The target is a PEP-CTERM sorting domain-containing protein from Methylovulum.

Target sequence: MIKLSRQKLSLLAVAAAISAFSFTAQAHELRFLSNGYIIGVGSHVEPVIHGQTNGNDFYAAHETVIGDINSSVFLDVSAGDTIELITVPVKLSTEDYNAPITQIFPALTAYSQTTIDDAPGLTASFTFPTAGTYGYIVFGEIKKVGYPTLFFGEKFVCGAGSRDTVYGTSFECAQ

Starting binder: MKKLSKKELKKIKKFLKEVYDAKKKLKKNGFSDKQIRIIIEAFIRNFVEENGFEEEYFPILVELV

Predicted complex (target, then binder):
């Protein structure tokens, strides 16, 4: 089994895709998952301003279909594909964000639950209640016809207002 | 599938306890059974990957929770 070699090759392919994605998408963070899945998460409106309605954009792709990641229609509801997301905005300074993903549950009780997004590239609507630097904790189920079902739980920095949740403080995400 | 060491079994037992505790907290906070299943299966995937367990352990752990 060449799991380690495949992982290194996937990381190289992902690094190239991140570079291309960075030129065409604003402040969306790519995350490279098992089985060749790639997800991207970002705030729908940037800069992020607390008290204003915003959302969490979500993209999904697969390494076998990455040609133009910004125009990918990897998930197609009319073909029977589904996605279910649980997106939890969380301040980066909290123990909740910094704990291992498997230990976050006690702390999730302290945050607003977001709606599940069931469409590719669709935004779950929410409002950041206070100033601060936020991340997203995203749990998801992706069902793509012809692919194994993916369950994931991932932390994102560049997707949740890491640029400007404190009134004009922003930085480019290196991811 | 590799035979698990005593240390690895201890990790799994601790993890399963954390999962049971998490399911109770999620239910108390109004998460649906489907949402809880998604979160828990994500936890198991991350646990398997983070600890270098073989992929064959994923469905086994899913059955135990």
């Amino acid at each position: 089994m060449i799991k380690l070699s495949r992982q290194k090759l996937s990381l190289l392919a992902v690094a190239a895709a991140i570079s291309a994605f960075s030129f065409t998408a604003q402040a969306h963070e790519l995350r490279f998952l098992s089985n060749g899945y790639i997800i991207g998460v970002g705030s729908h409106v940037e800069p992020v301003i607390h008290g204003q309605t915003n959302g969490n954009d979500f993209y999904a792709a697969h390494e076998t279909v990455i040609g133009d990641i910004n125009s990918s229609v990897f998930l197609d509801v009319s073909a029977g594909d589904t996605i279910e997301l649980i997106t939890v905005p969380v301040k980066l300074s909290t123990e909740d964000y910094n704990a291992p993903i498997t230990q976050i549950f006690p702390a999730l009780t302290a945050y607003s639950q977001t709606t599940i997004d069931d469409a590719p590239g669709l935004t779950a609507s929410f409002t950041f209640p206070t100033a601060g630097t936020y991340g997203y904790i995203v749990f998801g189920e992706i069902k793509k016809v012809g692919y194994p079902t993916l369950f994931f739980g991932e932390k994102f920095v560049c997707g949740a207002g890491s640029r400007d949740t404190v009134y004009g403080t922003s930085f480019e995400c290196a991811q | 599938m590799k035979k698990l060491s005593k240390k690895e079994l201890k990790k799994i037992k601790k993890f399963l306890k954390e999962v049971y505790d998490a399911k109770k907290k999620l239910k108390k906070n109004g998460f649906s059974d489907k949402q809880i299943r998604i979160i828990i299966e994500a936890f198991i995937r991350n646990f398997v990957e983070e600890n270098g367990f073989e992929e064959e352990y994923f469905p086994i752990l899913v059955e135990l929770v």

All structures and binding effects described here are computed, not measured.

## Design 1

The first changes are Ile39Trp/Phe43Ile/Arg45Phe, in the binder's second helix. Ile39 rests on the target's Ile86 and Phe139, Phe43 on its Ile101, Phe105 and Phe139, and Arg45 only grazes it.

Judged against the starting binder, this set confers diminished predicted binding. No reliable pose emerges. Tryptophan may be too bulky for this hydrophobic patch, though the other changes could contribute.

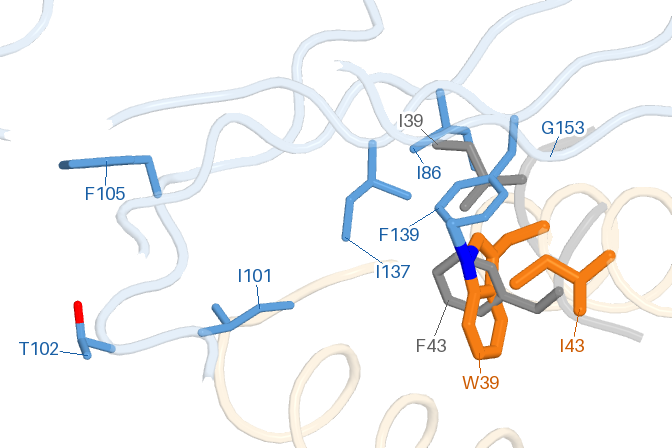
Phe43Ile and Ile39Trp near the target's Ile86, Phe105 and Phe139, with old side chains gray, new ones orange and target residues blue. The close-ups each come from a single predicted structure, whose polar contacts are dashed; the text follows the consensus of the predictions, so the two can differ.

## Design 2

Phe43Leu/Phe58His/Leu64Met revisits Phe43 and alters two third-helix residues that have no lasting target contact.

Carrying these changes, the binder is expected to attach much more firmly, and it becomes the running best. Leu43 keeps the target's Ile101, Phe105 and Phe139 as partners, while His58 and Met64 stay clear. The smaller leucine may let the helix settle better, although its effect is not isolated.

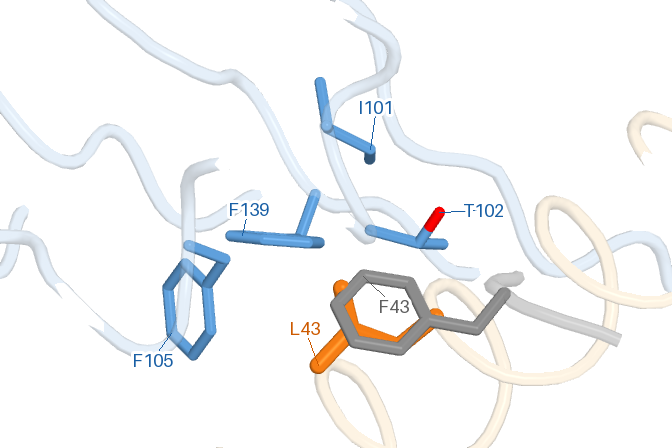
Phe43Leu beside the target's Ile101, Thr102, Phe105 and Phe139.

## Design 3

In Ala22Val/Glu41Arg/Arg45Gln, first-helix Ala22 touches the target's Phe105 and Glu41 its Phe151. Arg45 now meets the target's Leu150 and hydrogen-bonds to the Phe151 backbone.

As far as predicted binding goes, the combination is beneficial, and it becomes the running best. Val22 also reaches the target's Pro106, while the binder's Arg41, Gln45 and His58 all lie against Phe151. Fuller coverage of these nonpolar rings may explain the gain.

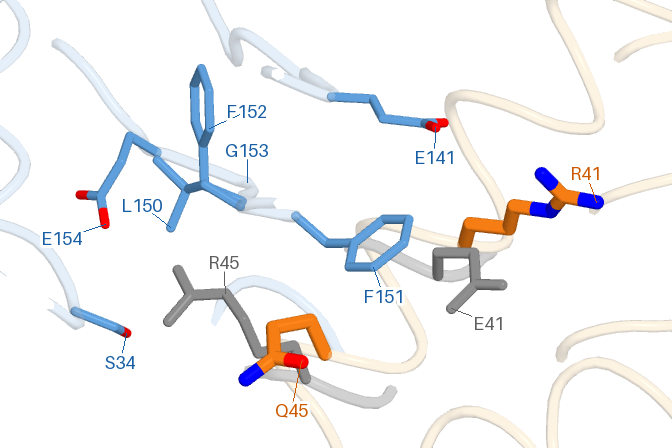
Arg45Gln and Glu41Arg around the target's Glu141, Leu150 and Phe151.

## Design 4

Phe31Tyr/Gln45Asn alters a loop residue resting on the target's Tyr111 and shortens the glutamine against its Phe151.

The computational screen predicts essentially unchanged binding, so the running best stays. Tyr31 leans on the target's Gln113, and Asn45 keeps Phe151 while hydrogen-bonding to its backbone. Both changes are conservative, and their gains may offset contacts lost elsewhere.

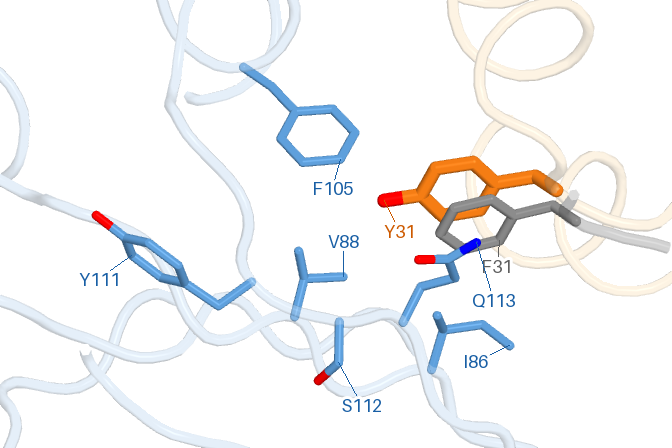
Phe31Tyr near the target's Tyr111 and Gln113.

## Design 5

Next is Arg41Thr/Phe47Ile/Glu50His. Arg41 lies on the target's Phe151, and Phe47 brushes its Thr102. Glu50 sits against the target's Pro100 and Thr102, hydrogen-bonding to Thr102 and the Ile101 backbone.

Against the running best, these changes confer greatly diminished predicted binding. The pose moves, and although Thr41 keeps Phe151, neither Ile47 nor His50 holds on. Glutamate's carboxylate suits the exposed backbone at the start of a target helix, so losing it plausibly removes an anchor.

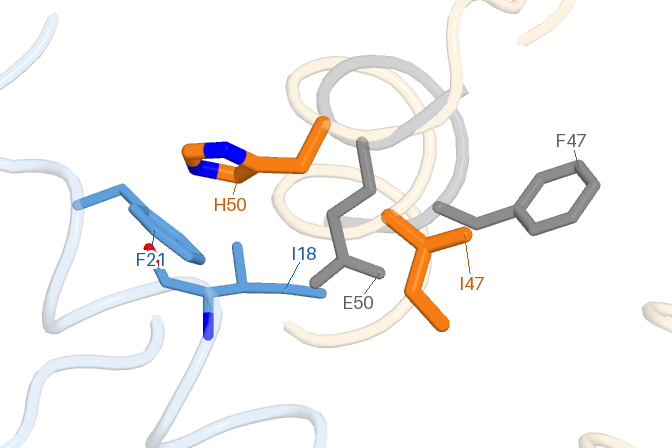
Glu50His and Phe47Ile with the target's Ile18 and Phe21, the old binder overlaid on the new pose.

## Design 6

Phe31Met/Gln35Glu/Arg41Met replaces residues touching the target's Tyr111, Ile86 and Phe151, respectively.

With this trio, the binder is predicted to attach less firmly. Glu35 and Met41 keep their partners, but Met31 only skims the target's Ile86, and the binder's His58 leaves Phe151. Losing the loop's aromatic ring may matter, as may placing a charge against Ile86.

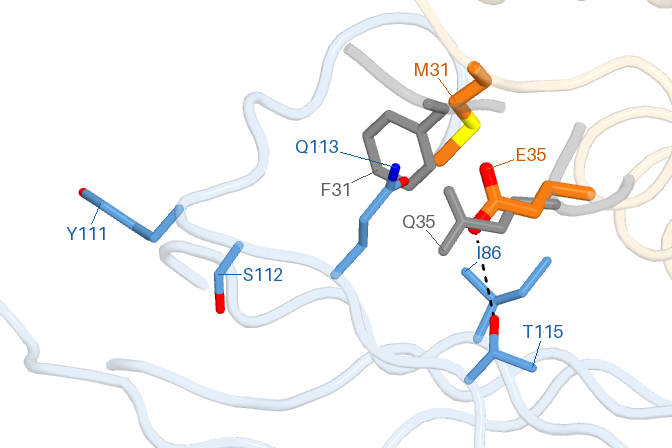
Gln35Glu and Phe31Met near the target's Ile86, Tyr111 and Thr115.

## Design 7

In Val22Leu/Ala42Ser/Glu50Pro, Val22 starts against the target's Phe105 and Pro106, Ala42 against its Phe139 and Phe152, and Glu50 bonded to its Ile101 and Thr102.

For predicted binding, the set is strongly detrimental. Ser42 adds hydrogen bonds to the target's Gly140 and Phe152 backbone, but Leu22 misses Pro106 and Pro50 disengages. Proline cannot reproduce glutamate's bonds and may distort the helix, possibly masking any benefit from serine.

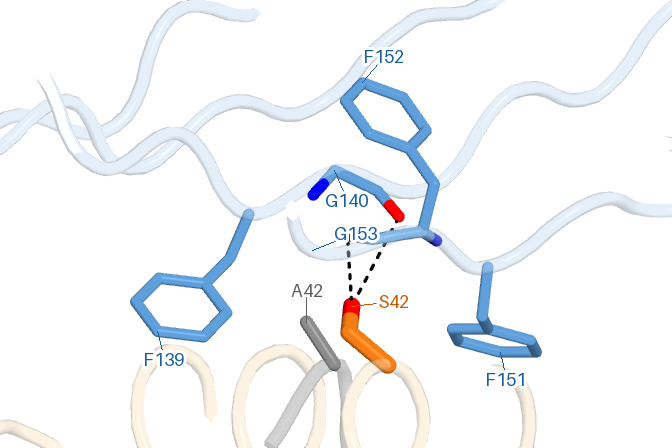
Ala42Ser beside the target's Phe139, Gly140 and Phe152.

## Design 8

Ala42His/Asn46Asp/Glu50Arg changes one face of the second helix. Between Ala42 and Glu50, Asn46 touches the target's Ile101 and hydrogen-bonds to its Gly153 backbone.

The screen predicts much weaker binding. His42 now bonds to Gly153, while Asp46 and Arg50 lose steady contact. Aspartate lacks asparagine's hydrogen-bond donor and arginine reverses glutamate's charge, so either could be costly.

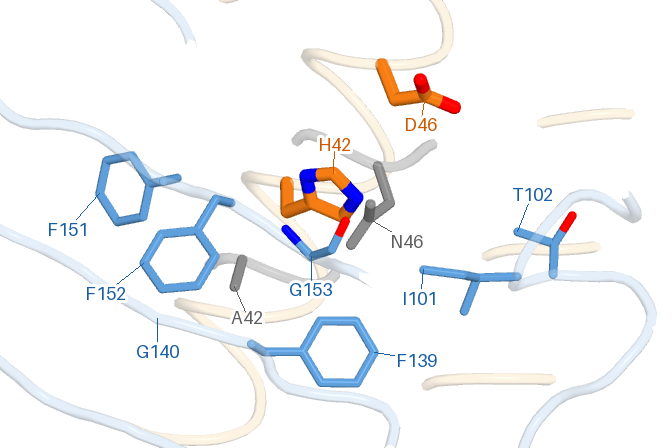
Ala42His and Asn46Asp near the target's Ile101, Phe152 and Gly153.

## Design 9

Gly30Ala/Ile38Lys pairs a loop glycine that has no regular target contact with an isoleucine lying across the target's Glu84, Ile86 and Gly140.

Relative to the running best, the pair confers diminished predicted binding. Ala30 grazes the target's Gln113. Lys38 forms a salt bridge with Glu84, but the binder's Lys34 loses its own, so nonpolar packing seems to be sacrificed just to move a bridge.

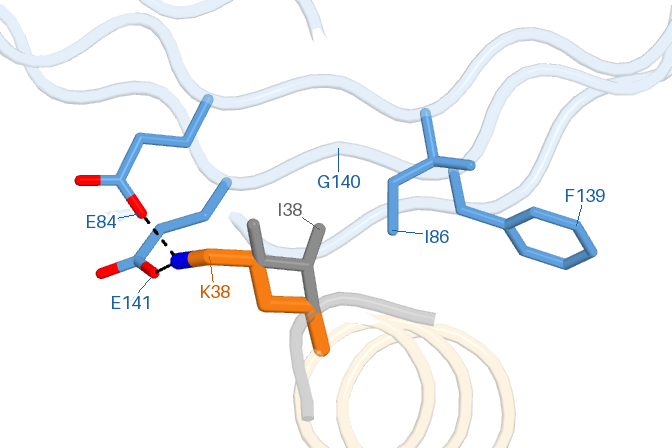
Ile38Lys beside the target's Glu84, Ile86 and Gly140.

## Design 10

Lys25Arg/Phe31Met/Glu50Gln starts from Lys25 hydrogen-bonded to the target's Pro106 and Leu108 backbone, Phe31 on its Tyr111, and Glu50 at its Thr102.

So changed, the binder is expected to attach far less firmly. None of the new side chains keeps a steady contact. Glutamine is nearly glutamate's shape, which hints that charge matters at position 50, though all three losses may contribute.

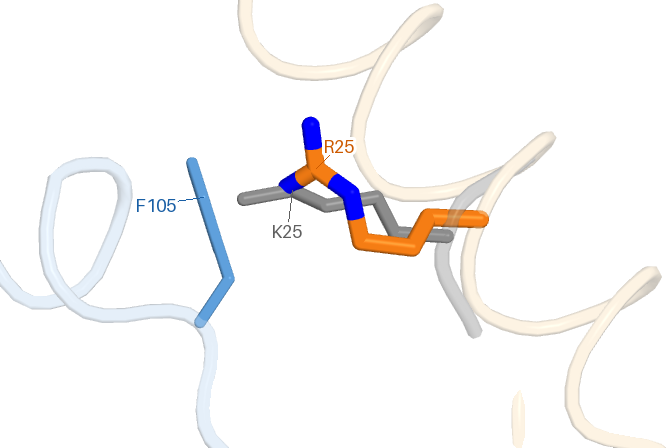
Lys25Arg near the target's Phe105, the old binder overlaid on the new pose.

## Design 11

In Glu18Lys/Ile39Met/Ala42Ile, Glu18 brushes the target's Thr102, Ile39 nestles among its Ile86, Phe105 and Phe139, and Ala42 faces its Phe139 and Phe152.

In terms of predicted binding, this is highly detrimental. The binder shifts: Lys18 makes no lasting contact, Met39 misses Ile86, and Ile42 adds the target's Phe151. A larger residue at 42 may push the helix out of place.

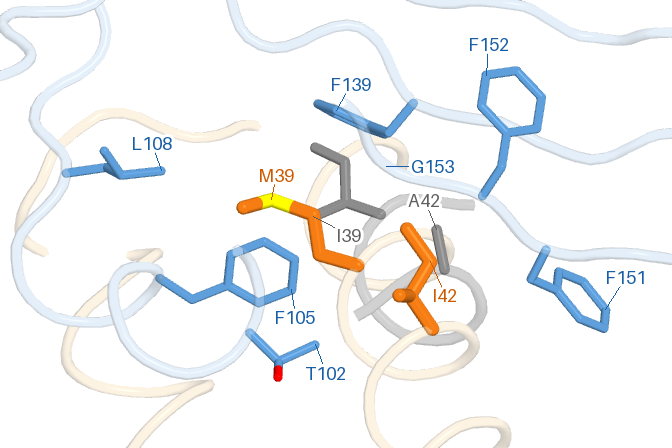
Ala42Ile and Ile39Met among the target's Phe105, Phe139, Phe151 and Phe152.

## Design 12

Ile38Glu/Ile39Ser/Leu43Gln makes three hydrophobic residues polar. Both isoleucines touch the target's Ile86, and Leu43 now meets its Ile101 and Thr102.

The screen predicts a large weakening of binding, with no dependable pose. Polar side chains probably cover this greasy surface poorly, and Glu38 would sit near the target's acidic Glu84 and Glu141.

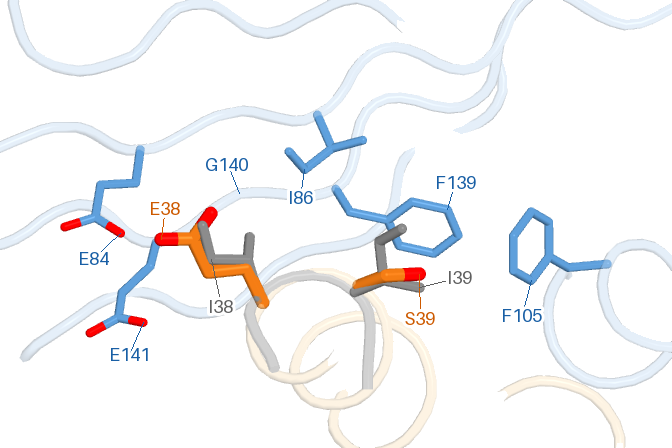
Ile38Glu and Ile39Ser near the target's Glu84, Ile86 and Glu141, the variant overlaid on the earlier pose.

## Design 13

Val22Gln/Phe47Ser replaces the valine on the target's Phe105 and Pro106 and the phenylalanine skimming its Thr102.

Compared with the running best, the pair confers sharply diminished predicted binding. Gln22 keeps only Phe105, Ser47 still skims Thr102, and the binder's Lys25 loses its backbone bonds. Like leucine earlier, glutamine may be too long for position 22. Phe47 might also support the binder's fold.

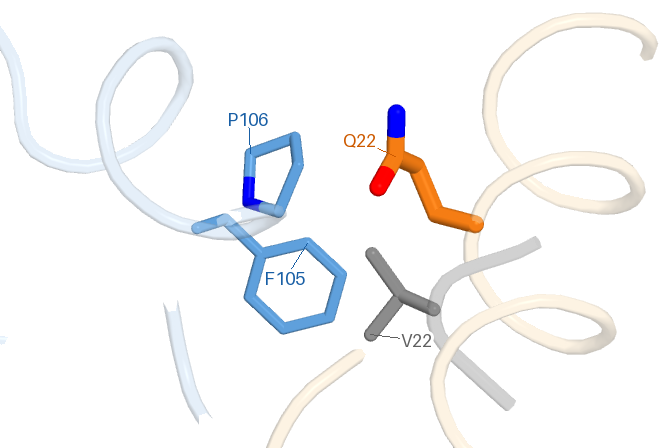
Val22Gln beside the target's Phe105 and Pro106.

## Design 14

In Ile39Leu/Leu43Val/His58Asn, Ile39 and Leu43 start on the target's hydrophobic patch, and His58 on its Phe151.

Bearing these changes, the binder is predicted to attach much less firmly, and its placement becomes uncertain. Positions 39 and 43 remain hydrophobic, so exact shape may count, although the lost histidine could matter too.

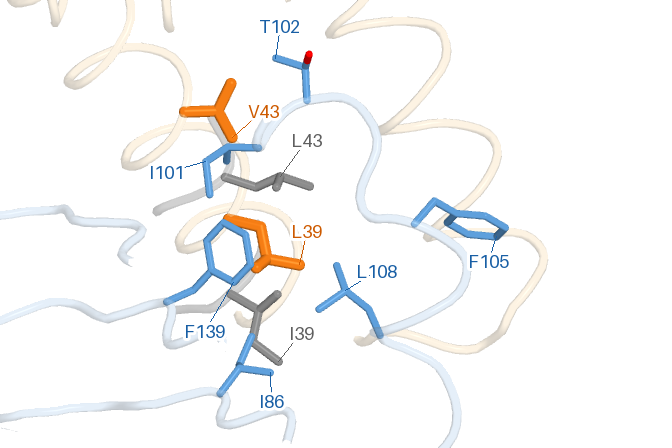
Ile39Leu and Leu43Val near the target's Ile86, Ile101, Phe105 and Phe139.

## Design 15

Phe31Leu/Ile39Phe takes a ring away from the target's Tyr111 and adds one where isoleucine meets its Ile86, Phe105 and Phe139.

Where predicted binding is concerned, the exchange is severely detrimental. No trustworthy pose forms. Crowding at 39 is plausible, but cannot be separated from the loop change.

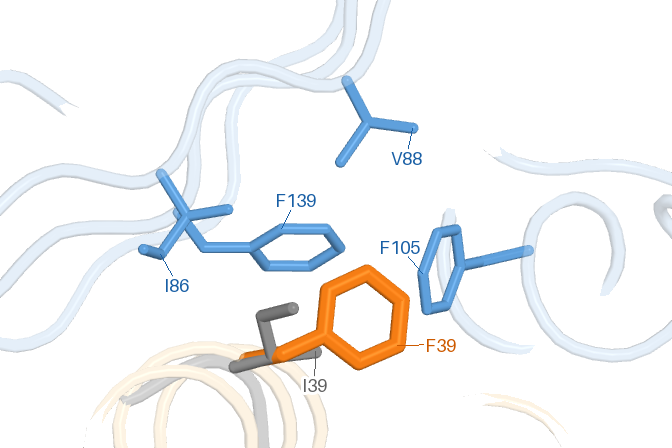
Ile39Phe near the target's Ile86, Phe105 and Phe139, the variant overlaid on the earlier pose.

## Design 16

Phe15Tyr/Ile39Phe tries the same ring at 39 alongside a change to Phe15, which lightly brushes the target's Thr102.

The screen predicts far weaker binding, again without a credible pose. Since Tyr15 only adds a hydroxyl at the interface's edge, the shared Ile39Phe is the likelier cause.

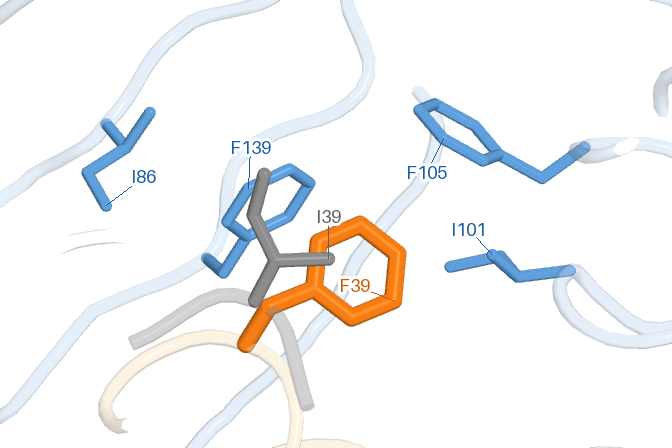
Ile39Phe among the target's Ile86, Ile101, Phe105 and Phe139.

## Design 17

Lys25Leu/Ile39Tyr/Glu50Val alters Ile39 in the central patch, along with the residues that hydrogen-bond near the target's Pro106 and Thr102.

Set against the running best, this confers greatly diminished predicted binding, and no clear pose results. Leucine and valine side chains cannot hydrogen-bond, and tyrosine probably crowds position 39.

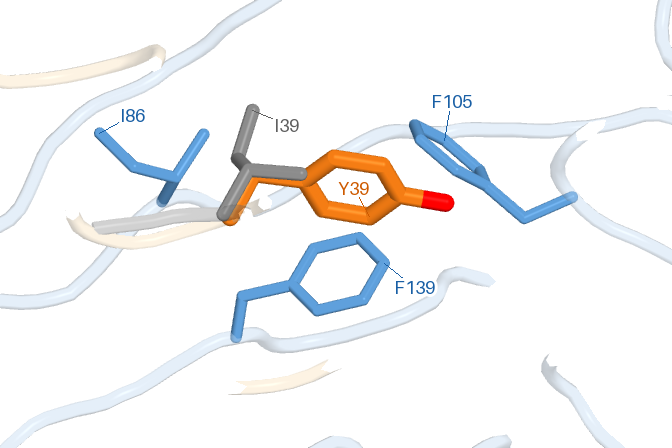
Ile39Tyr near the target's Ile86, Phe105 and Phe139, the variant overlaid on the earlier pose.

## Design 18

Ile38Lys/Glu50Ser replaces the isoleucine over the target's Glu84, Ile86 and Gly140 and the glutamate at its Thr102.

With both changes, the binder is expected to attach far less firmly. Lys38 bridges to the target's Glu84 and Glu141, while Ser50 has no steady partner. The drop exceeds that of Design 9, which also carried Lys38, pointing again to the loss of Glu50.

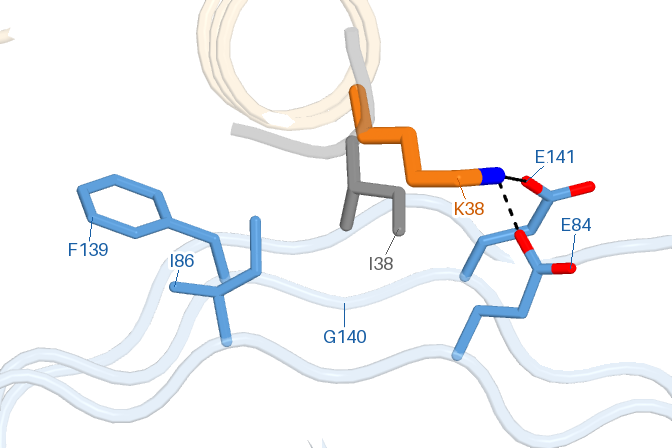
Ile38Lys near the target's Glu84, Ile86 and Glu141.

## Design 19

In Lys25His/Ala42Ser, Lys25 starts out bonded to the target's Pro106 and Leu108 backbone, and Ala42 against its Phe139 and Phe152.

For predicted binding, the pair is beneficial, and it becomes the running best. His25 keeps the Pro106 bond and lays its ring against the target's Phe105 and Pro106. Ser42 retains alanine's packing and adds bonds to the Gly140 and Phe152 backbone. Both combine packing with hydrogen bonding, so either may drive the gain. Design 7 also had Ser42, suggesting its other changes caused that decline.

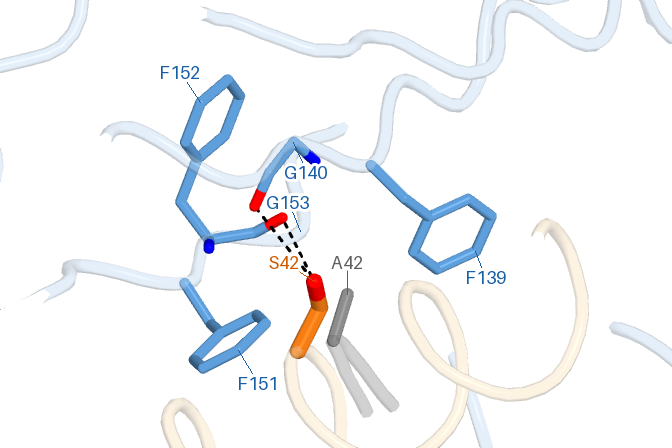
Ala42Ser against the target's Phe139, Gly140 and Phe152.

## What the target wants

The best design overall is Design 19, predicted to bind far better than the start, with a confidently modelled interface. It carries Ala22Val/Lys25His/Glu41Arg/Ala42Ser/Phe43Leu/Arg45Gln/Phe58His/Leu64Met.

Final binder: MKKLSKKELKKIKKFLKEVYDVKKHLKKNGFSDKQIRIIIRSLIQNFVEENGFEEEYHPILVEMV

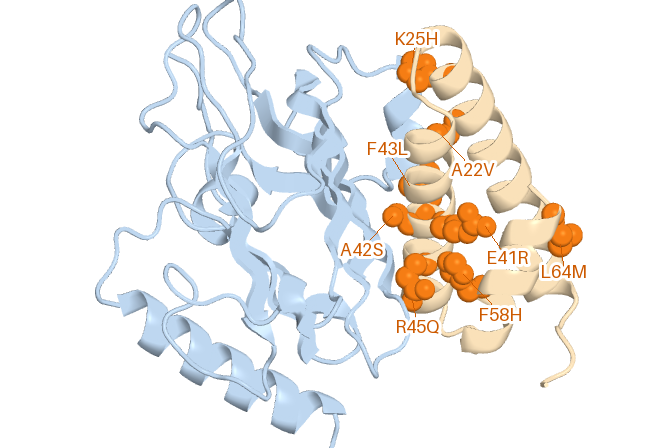
The whole final complex, with the target pale blue, the binder pale orange and side chains that differ from the start as orange spheres.

Changes always came in groups, so individual preferences are inferences. The predictions favor a closely fitted aliphatic core, with the binder's Ile38, Ile39 and Leu43 covering the target's Ile86, Ile101 and Phe139. Beside it, small Ser42 reaches the target's strand backbone. On the first helix, compact Val22, His25 and Leu26 cover the target's Phe105 and Pro106, while the loop seems to prefer an aromatic residue at 31.

Around that core, the binder's Lys34 and Arg37 pair with the target's Glu84 and Glu141, Asn46 donates a hydrogen bond to its Gly153, and Arg41, Gln45 and His58 surround its Phe151. The models also favor keeping the binder's Glu50: although it is not among the final design's main contacts, every design replacing it fared far worse.

The predictions argue against replacing Ile39, especially with a ring, and against charge at 38, bulk at 42 and long side chains at 22. They favor new hydrogen bonds that leave the existing packing intact.